# Reading a nanobody interface on a Vibrio CDI immunity protein

The target is a CDI immunity protein domain-containing protein from Vibrio gazogenes: MDVHLFNEPNNGDQDSILMWYFNSINGNQFPSVIKKLLNKIGYGNEYFSCDFETLDEEEQPPFDGVCIRFMDDCTIVSHEYFYSFLITACSKFLESHIDRYEEMKSLIYNATVIRNHYSKQVNND

The starting binder is a nanobody: QVQLQESGGGLVQAGGSLRLSCAVSGSIADFVFNDWYRQAPGKQRELVASLFIFAPPLYADSVKGRFTITRDNAKNTVYLQMNSLKPEDTAVYYCHAAPDGPGDRLTVEDYWGQGTQVTVSS

Predicted complex (target, then binder):
Amino acid sequence: MDVHLFNEPNNGDQDSILMWYFNSINGNQFPSVIKKLLNKIGYGNEYFSCDFETLDEEEQPPFDGVCIRFMDDCTIVSHEYFYSFLITACSKFLESHIDRYEEMKSLIYNATVIRNHYSKQVNND
Amino acid sequence: QVQLQESGGGLVQAGGSLRLSCAVSGSIADFVFNDWYRQAPGKQRELVASLFIFAPPLYADSVKGRFTITRDNAKNTVYLQMNSLKPEDTAVYYCHAAPDGPGDRLTVEDYWGQGTQVTVSS
Repeated sequence: MDVHLFNEPNNGDQDSILMWYFNSINGNQFPSVIKKLLNKIGYGNEYFSCDFETLDEEEQPPFDGVCIRFMDDCTIVSHEYFYSFLITACSKFLESHIDRYEEMKSLIYNATVIRNHYSKQVNND
Repeated sequence: QVQLQESGGGLVQAGGSLRLSCAVSGSIADFVFNDWYRQAPGKQRELVASLFIFAPPLYADSVKGRFTITRDNAKNTVYLQMNSLKPEDTAVYYCHAAPDGPGDRLTVEDYWGQGTQVTVSS
């Protein structure tokens, strides 16, 4: 059953596709999906998928960032933006699942470290 | 070495209020989580409130609407405002902090205070 974390405006910008993606994750699987995403393991369902840069560039064109697919349309967002949004999604999940706090705290902490890594790269470039 | 020191506990009548403080000996800006936990005698330690710097505060259901967690970066202090206190709020209250980690996400360094007693009489 979908978690429905965000009250979504119905538009096609980067915020909207990430809201739809995270809203589409089954609540029972939400922590395990976040764990996959933090290990750069893509997760998808019938309508959405998330892909990271691949080690095998022969299977798809290279890209820098995170690709969120809806149907055939790919929207590439920066790593920093993706992980910032992922952190927000985790916090919203906890608003209705506080009994999962300790499990999610570890994931949020890891996500924050990853996001800050990409923020430092941007600032130093 | 970072140290956390709780203060503001004590004895209060039911319906009363207390404000707990957790002073951080280093820079509080280095921490991404600031939490309050409590432990009553013979019970497991439980989360009371969590302040994550990128989200609104979270509260245990038993204290929601009565307790407020805040953070003052200039004073390097985390607060827990406890209103409408009940005898079941009687416990030792601990502050906890988790820093922004090193560039590698695999290690979490946690800091705990020594605790402050809160006793709510009927």

The site is mostly helical. Hydrophobic and aromatic target residues, including I87, L94, Y101, I108 and Y109, lie among polar ones such as E102, K105 and N116. The nanobody reaches them with all three CDR loops and its framework residues Y37 and L47. Numbering is sequential along each chain, with no antibody scheme.

Every structure here is computed, and every gain, loss or tie is an estimate rather than a measurement. Each mutant is built from the best design so far, the incumbent, and compared with it.

## S50W and D100W

Binder S50 in CDR2 hydrogen-bonds to target Y101 and rests against it, while D100 in CDR3 hydrogen-bonds to target N116. What happens when both become tryptophan?

The predicted effect is strongly negative, and no reliable binding pose emerges. Tryptophan may be too bulky for the serine's place, though either substitution could be responsible.

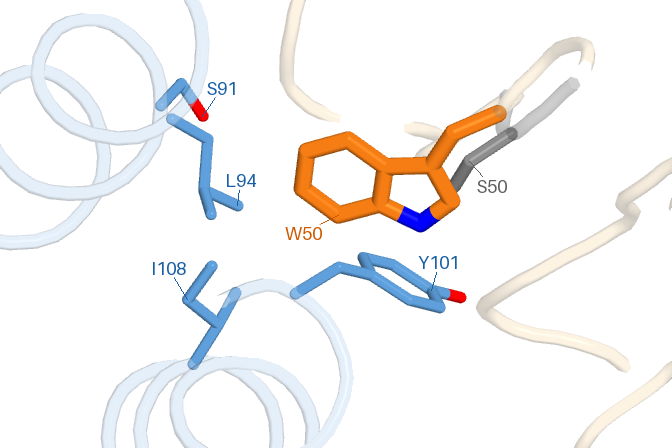
S50W near target S91, L94, Y101 and I108, with the old side chain gray, the new one orange and target residues blue. Here and below, any dashes link polar atoms that lie close in one sampled model; only those that persist from model to model count as bonds in the text.

## Y59G and D104R

Binder Y59 in CDR2 only grazes target I98, and D104 in CDR3 has no lasting contact. Can such peripheral residues change freely?

The predicted effect is negative, with the binder's placement uncertain. The original contacts do not explain the loss.

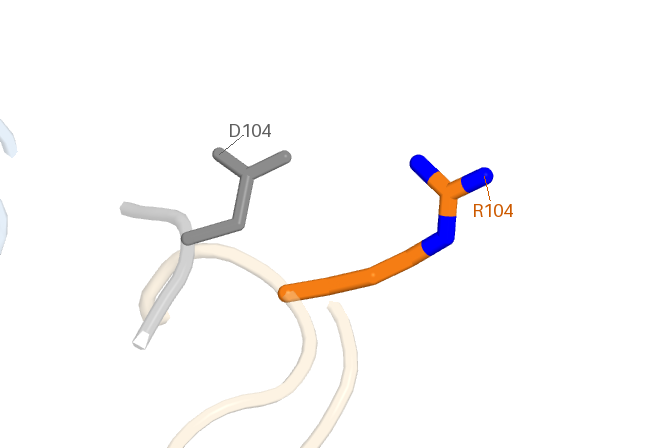
D104R, with the mutant laid onto the incumbent's pose and no target residue near enough to draw.

## S50W and F54H

Binder S50 contacts target Y101, and F54 in CDR2 leans on target T112. How does tryptophan at 50 fare alongside a more polar ring at 54?

Here the predicted effect is strongly negative, without a dependable pose. Both mutants carrying S50W lose heavily, which casts suspicion on it without isolating it.

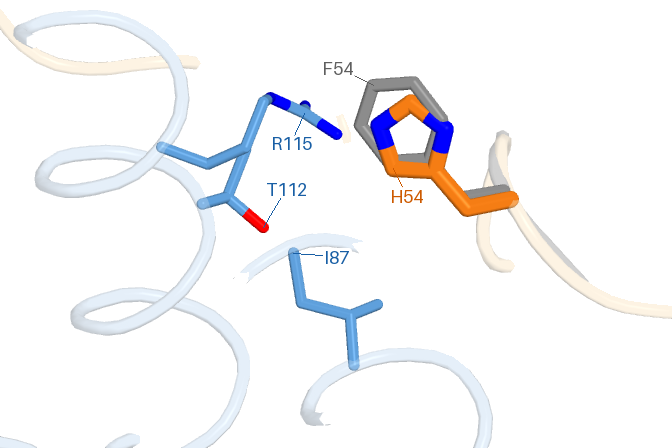
F54H near target I87, T112 and R115.

## F52S and Y59F

Binder F52 in CDR2 lies against target I87 and I108, while Y59 brushes target I98. Can one spare its ring and the other its hydroxyl?

The predicted effect is negative, and the complex cannot be modelled with confidence. Serine is plausibly too small and polar to cover those isoleucines, although Y59F may contribute.

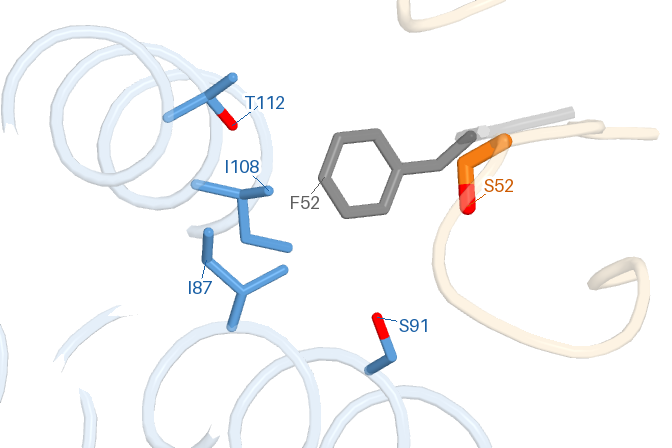
F52S near target I87, S91, I108 and T112.

## F33Y and S50E

Binder F33 in CDR1 nestles against target K105, I108 and Y109, and S50 bonds to target Y101. Is there room for an added hydroxyl and a carboxylate?

A strongly negative effect is predicted, with no trustworthy pose. Burying polar groups without partners is costly, which could apply to either substitution.

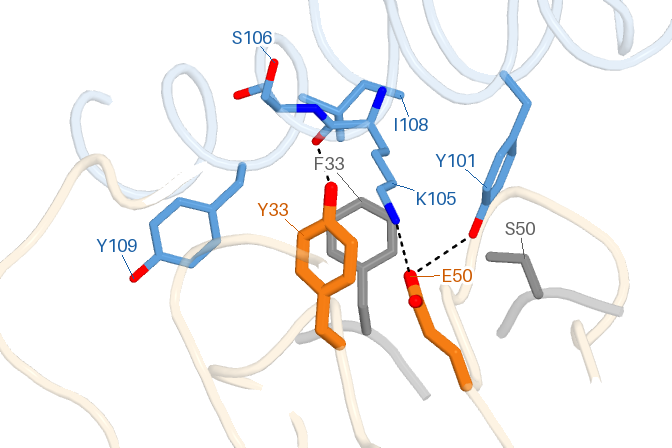
F33Y and S50E near target Y101, K105, S106, I108 and Y109.

## V32P and Y59G

Binder V32 in CDR1 sits against target Y109, and Y59 skims target I98. What do proline and glycine do here?

The predicted effect is strongly negative, leaving the pose unresolved. Proline restricts the backbone and glycine loosens it, so altered loop shapes are a possible cause.

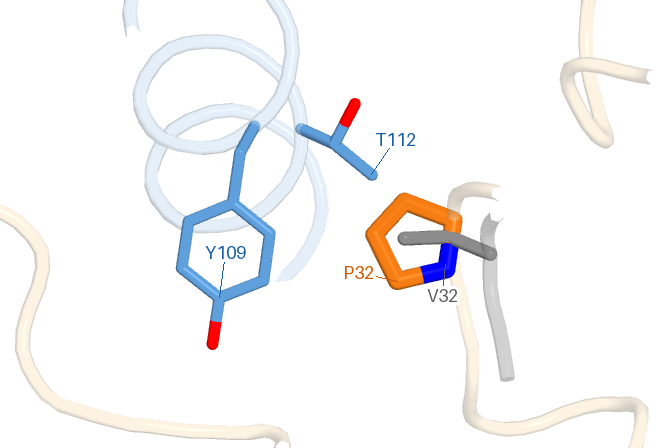
V32P near target Y109 and T112.

## F33I and G103T

Binder F33 contacts target K105, I108 and Y109, whereas G103 in CDR3 hardly reaches target V113. What comes of shrinking the first and enlarging the second?

The predicted effect is strongly positive, and this mutant becomes the incumbent. I33 keeps only the contact with target Y109, while T103 settles against target V113, I114 and H117. Binder Y37 gains a hydrogen bond to target K105, F52 trades target I87 for Y101, and G101 loses its backbone bond to target Y109.

Isoleucine may let its neighbours fit better while threonine extends the interface, but their shares cannot be separated.

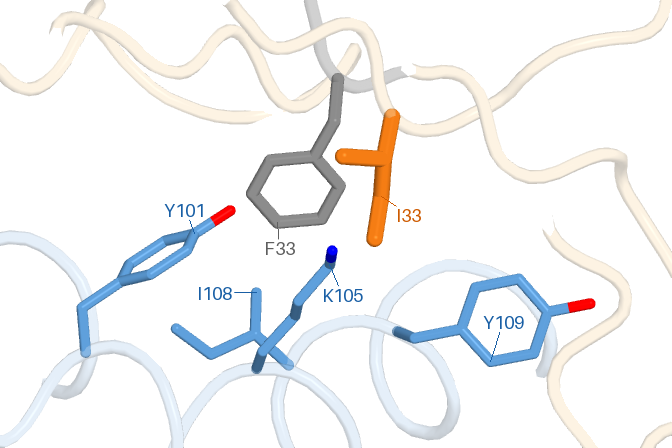
F33I near target Y101, K105, I108 and Y109.

## P99Y, D100I and G101I

In CDR3, binder P99 makes a backbone hydrogen bond to target Y109. D100 bonds to target N116 and forms a salt bridge with target K120, and G101 grazes target Y109 and V113. Would a more hydrophobic stretch serve better?

The predicted effect is neutral, so the incumbent stays. The pose shifts: I100 lies against target T112, V113 and N116, while Y99 and I101 find no steady partner. Binder D30 now bonds to target N116, but D35 loses its salt bridge with target K105. Gains and losses appear to cancel.

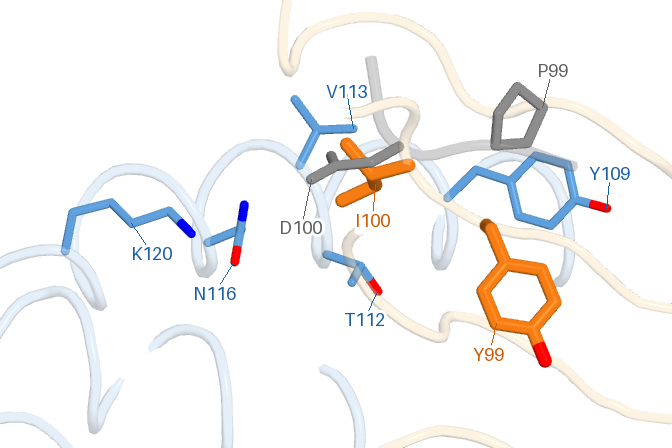
D100I and P99Y near target Y109, T112, V113, N116 and K120.

## A55E and T107E

Binder A55 in CDR2 scarcely meets target I87 and S91, and T107 in CDR3 brushes target Y109. What does glutamate offer at each?

The predicted effect is positive, and both substitutions are kept. E55 lies along target I87, T88 and S91 and hydrogen-bonds to T88, while E107 remains marginal. Binder L106 gains contact with target V113, though I53 and F54 pull away from target T112. The contacts point to E55, whose length reaches a hydroxyl that alanine cannot, but it is not tested alone.

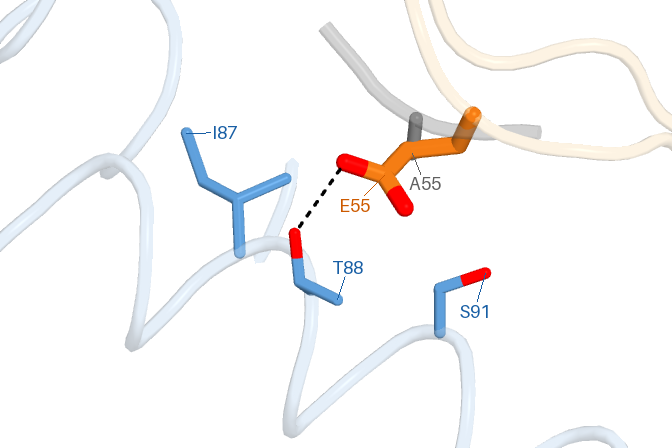
A55E near target I87, T88 and S91.

## S50L and E55G

Binder S50 bonds to target Y101, and E55 to target T88. Can leucine and glycine stand in for them?

They give a negative predicted effect. L50 still touches target Y101 but cannot hydrogen-bond through its side chain, and G55 merely grazes target S91. Binder I53 and F54 pick up contacts, apparently too little to offset the lost polar bonds.

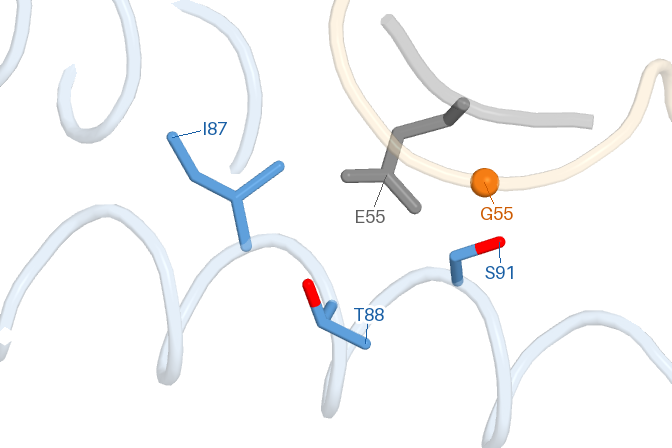
E55G near target I87, T88 and S91.

## V32I, P102G and V108E

Binder V32 rests on target Y109 and T112. In CDR3, P102 skims target V113, and V108 lies against target S106 and Y109. How do a larger branch, a looser backbone and a new charge combine?

The predicted effect is strongly negative. I32 and G102 preserve the old contacts, but E108 has no stable partner. Binder D100 also loses its salt bridge with target K120, and T103 leaves target V113. V108E is a plausible culprit, since a carboxylate poorly replaces valine beside an aromatic ring.

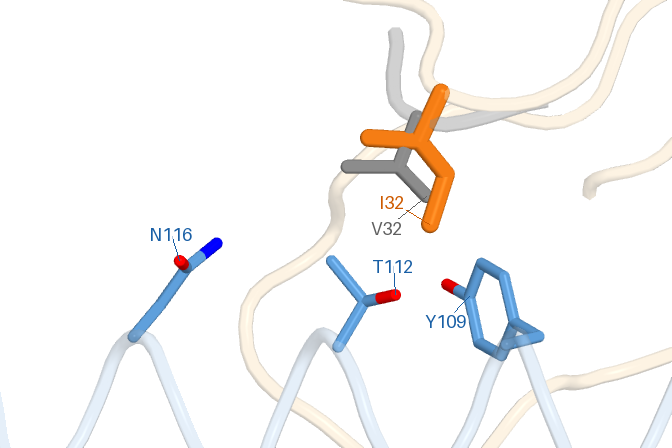
V32I near target Y109, T112 and N116.

## Y59W, G101E and V108E

Binder Y59 brushes target I98, G101 brushes target Y109 and V113, and V108 sits against target S106 and Y109. How does glutamate at 108 fare in this company?

For this mutant the predicted effect is strongly negative. W59 and E101 stay marginal, E108 again loses its hold, and binder L106 slips off target V113. The repetition strengthens the inference that position 108 prefers a nonpolar side chain.

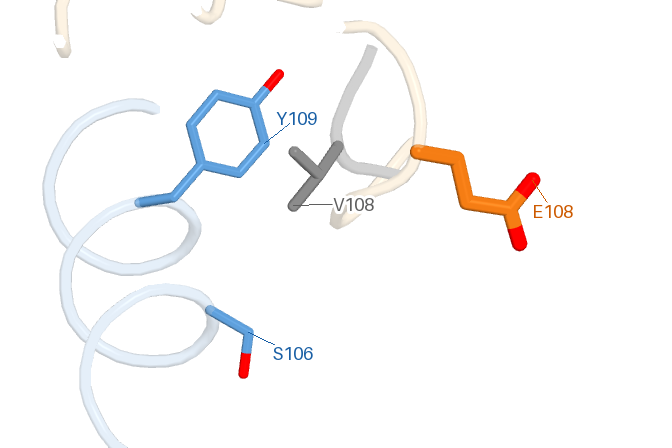
V108E near target S106 and Y109.

## D100S and E107W

Binder D100 engages target N116 and K120, while E107 hardly touches target Y109. What if serine and tryptophan replace these acids?

The predicted effect is negative, and large. S100 loses the hydrogen bond and salt bridge, W107 meets target S106, and binder L106 leaves target V113. Unlike isoleucine earlier, serine offers little packing in exchange for the lost bonds, which may explain part of the drop.

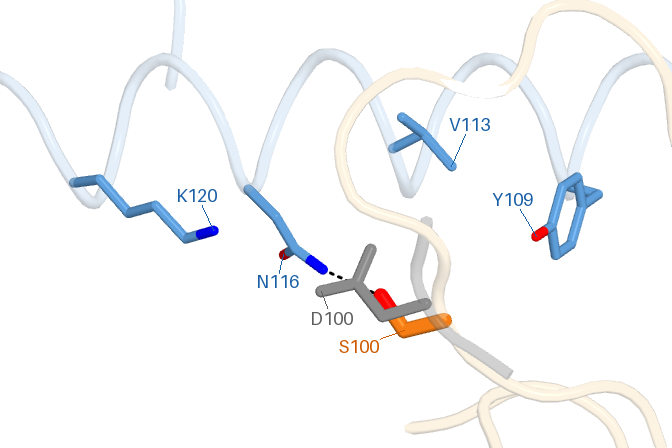
D100S near target Y109, V113, N116 and K120.

## D35Y and L106I

Binder D35 in CDR1 hydrogen-bonds to target Y101 and pairs with the charge of target K105. L106 in CDR3 contacts target V113. Will tyrosine and isoleucine suit these places?

A strongly negative effect is predicted, and no convincing pose forms. D35Y is the likelier cause, since it removes a charge partner and adds bulk in the middle of the interface.

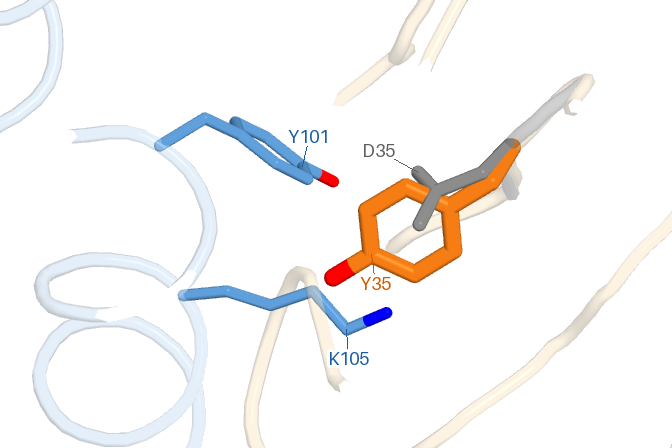
D35Y near target Y101 and K105, with the mutant laid onto the incumbent's pose.

## F52I, P102G and E109N

Binder F52 now contacts target Y101, K105 and I108. In CDR3, P102 grazes target V113 and E109 grazes target Y109. What follows from making all three smaller?

The predicted effect is positive, and the three substitutions enter the incumbent. I52 retains target I108, while G102 and N109 remain peripheral. Binder D35 now also packs against target Y101, and L106 against target Y109, although D100 loses its salt bridge with target K120 and T103 leaves target V113.

Isoleucine may free space while staying hydrophobic, as serine does not, but credit remains shared. P102G has now appeared in both a loss and a gain.

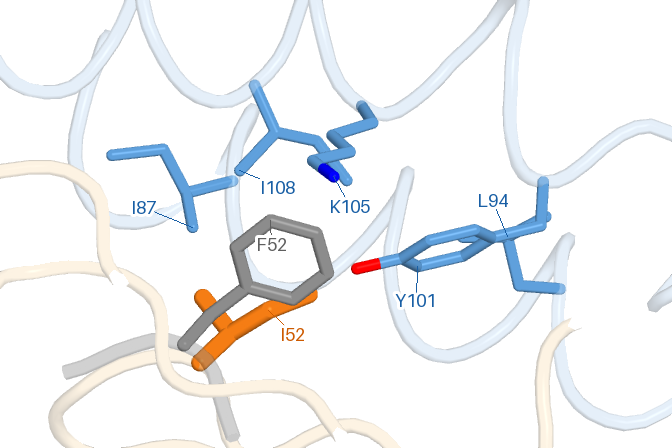
F52I near target I87, L94, Y101, K105 and I108.

## P99V, D104L and D110E

In CDR3, binder P99 bonds through its backbone to target Y109, D104 skims target N110 and V113, and D110 has no lasting contact. Do valine, leucine and a longer acid add anything?

The predicted effect is neutral, and none is kept. V99 preserves the backbone bond, L104 covers target V113, I114 and H117, and E110 brushes target K105. Binder V108 gains contact with target Y109 as L106 loses it. Extra contact alone evidently need not improve the prediction.

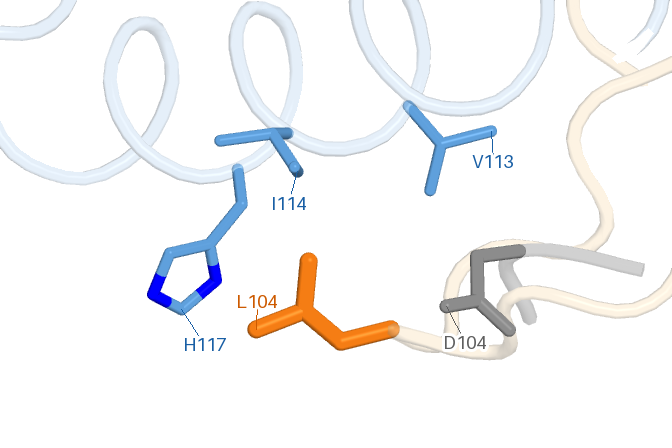
D104L near target V113, I114 and H117, with the incumbent laid onto the mutant's pose.

## E55T and G101R

Binder E55 bonds to target T88 and rests on T88 and S91, while G101 just reaches target Y109. How do threonine and arginine compare?

The predicted effect is negative. T55 touches target I87 and S91 but makes no bond to T88, R101 stays marginal, and binder L106 leaves target Y109. As with glycine at 55, insufficient reach is a likely reason, though neither replacement is tested alone.

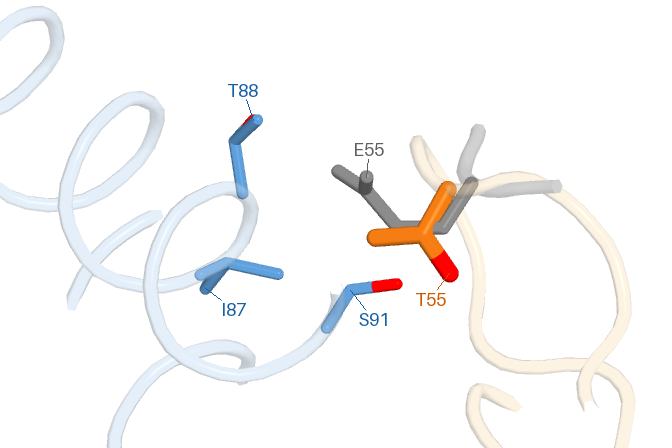
E55T near target I87, T88 and S91.

## What this target wants

The best design carries F33I, F52I, A55E, P102G, G103T, T107E and E109N. Its modelled interface is confident, and the predicted effect relative to the start is strongly positive.

Its sequence is: QVQLQESGGGLVQAGGSLRLSCAVSGSIADFVINDWYRQAPGKQRELVASLIIFEPPLYADSVKGRFTITRDNAKNTVYLQMNSLKPEDTAVYYCHAAPDGGTDRLEVNDYWGQGTQVTVSS

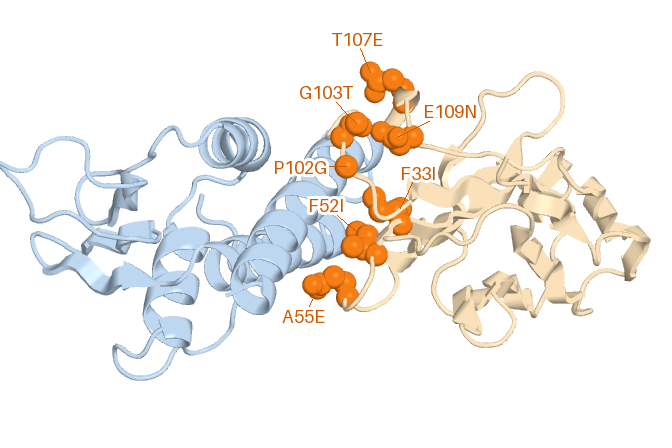
The final complex, with the target pale blue, the binder pale orange and side chains that differ from the start as orange spheres.

The predictions favor a polar centre around target Y101, E102 and K105, served by a small hydroxyl at binder 50, an acid at 35, and hydrogen bonds from Y37 and H96. Around it they favor moderate hydrophobic side chains: binder V32, I33, A98 and L106 on target Y109, I52 on target I108, and L47 and L58 along the stretch from target L94 to Y101. At the edges, binder E55 reaches target T88, D100 bonds to target N116, and the P99 backbone bonds to target Y109.

Since substitutions always come in groups, the cautions are inferences. The predictions disfavor bulk or charge at binder 50, tyrosine at 35, serine at 52 or 100, short side chains at 55 and glutamate at 108. They also favor leaving binder Y59 alone, since every mutant that changes it fares worse despite its faint contact.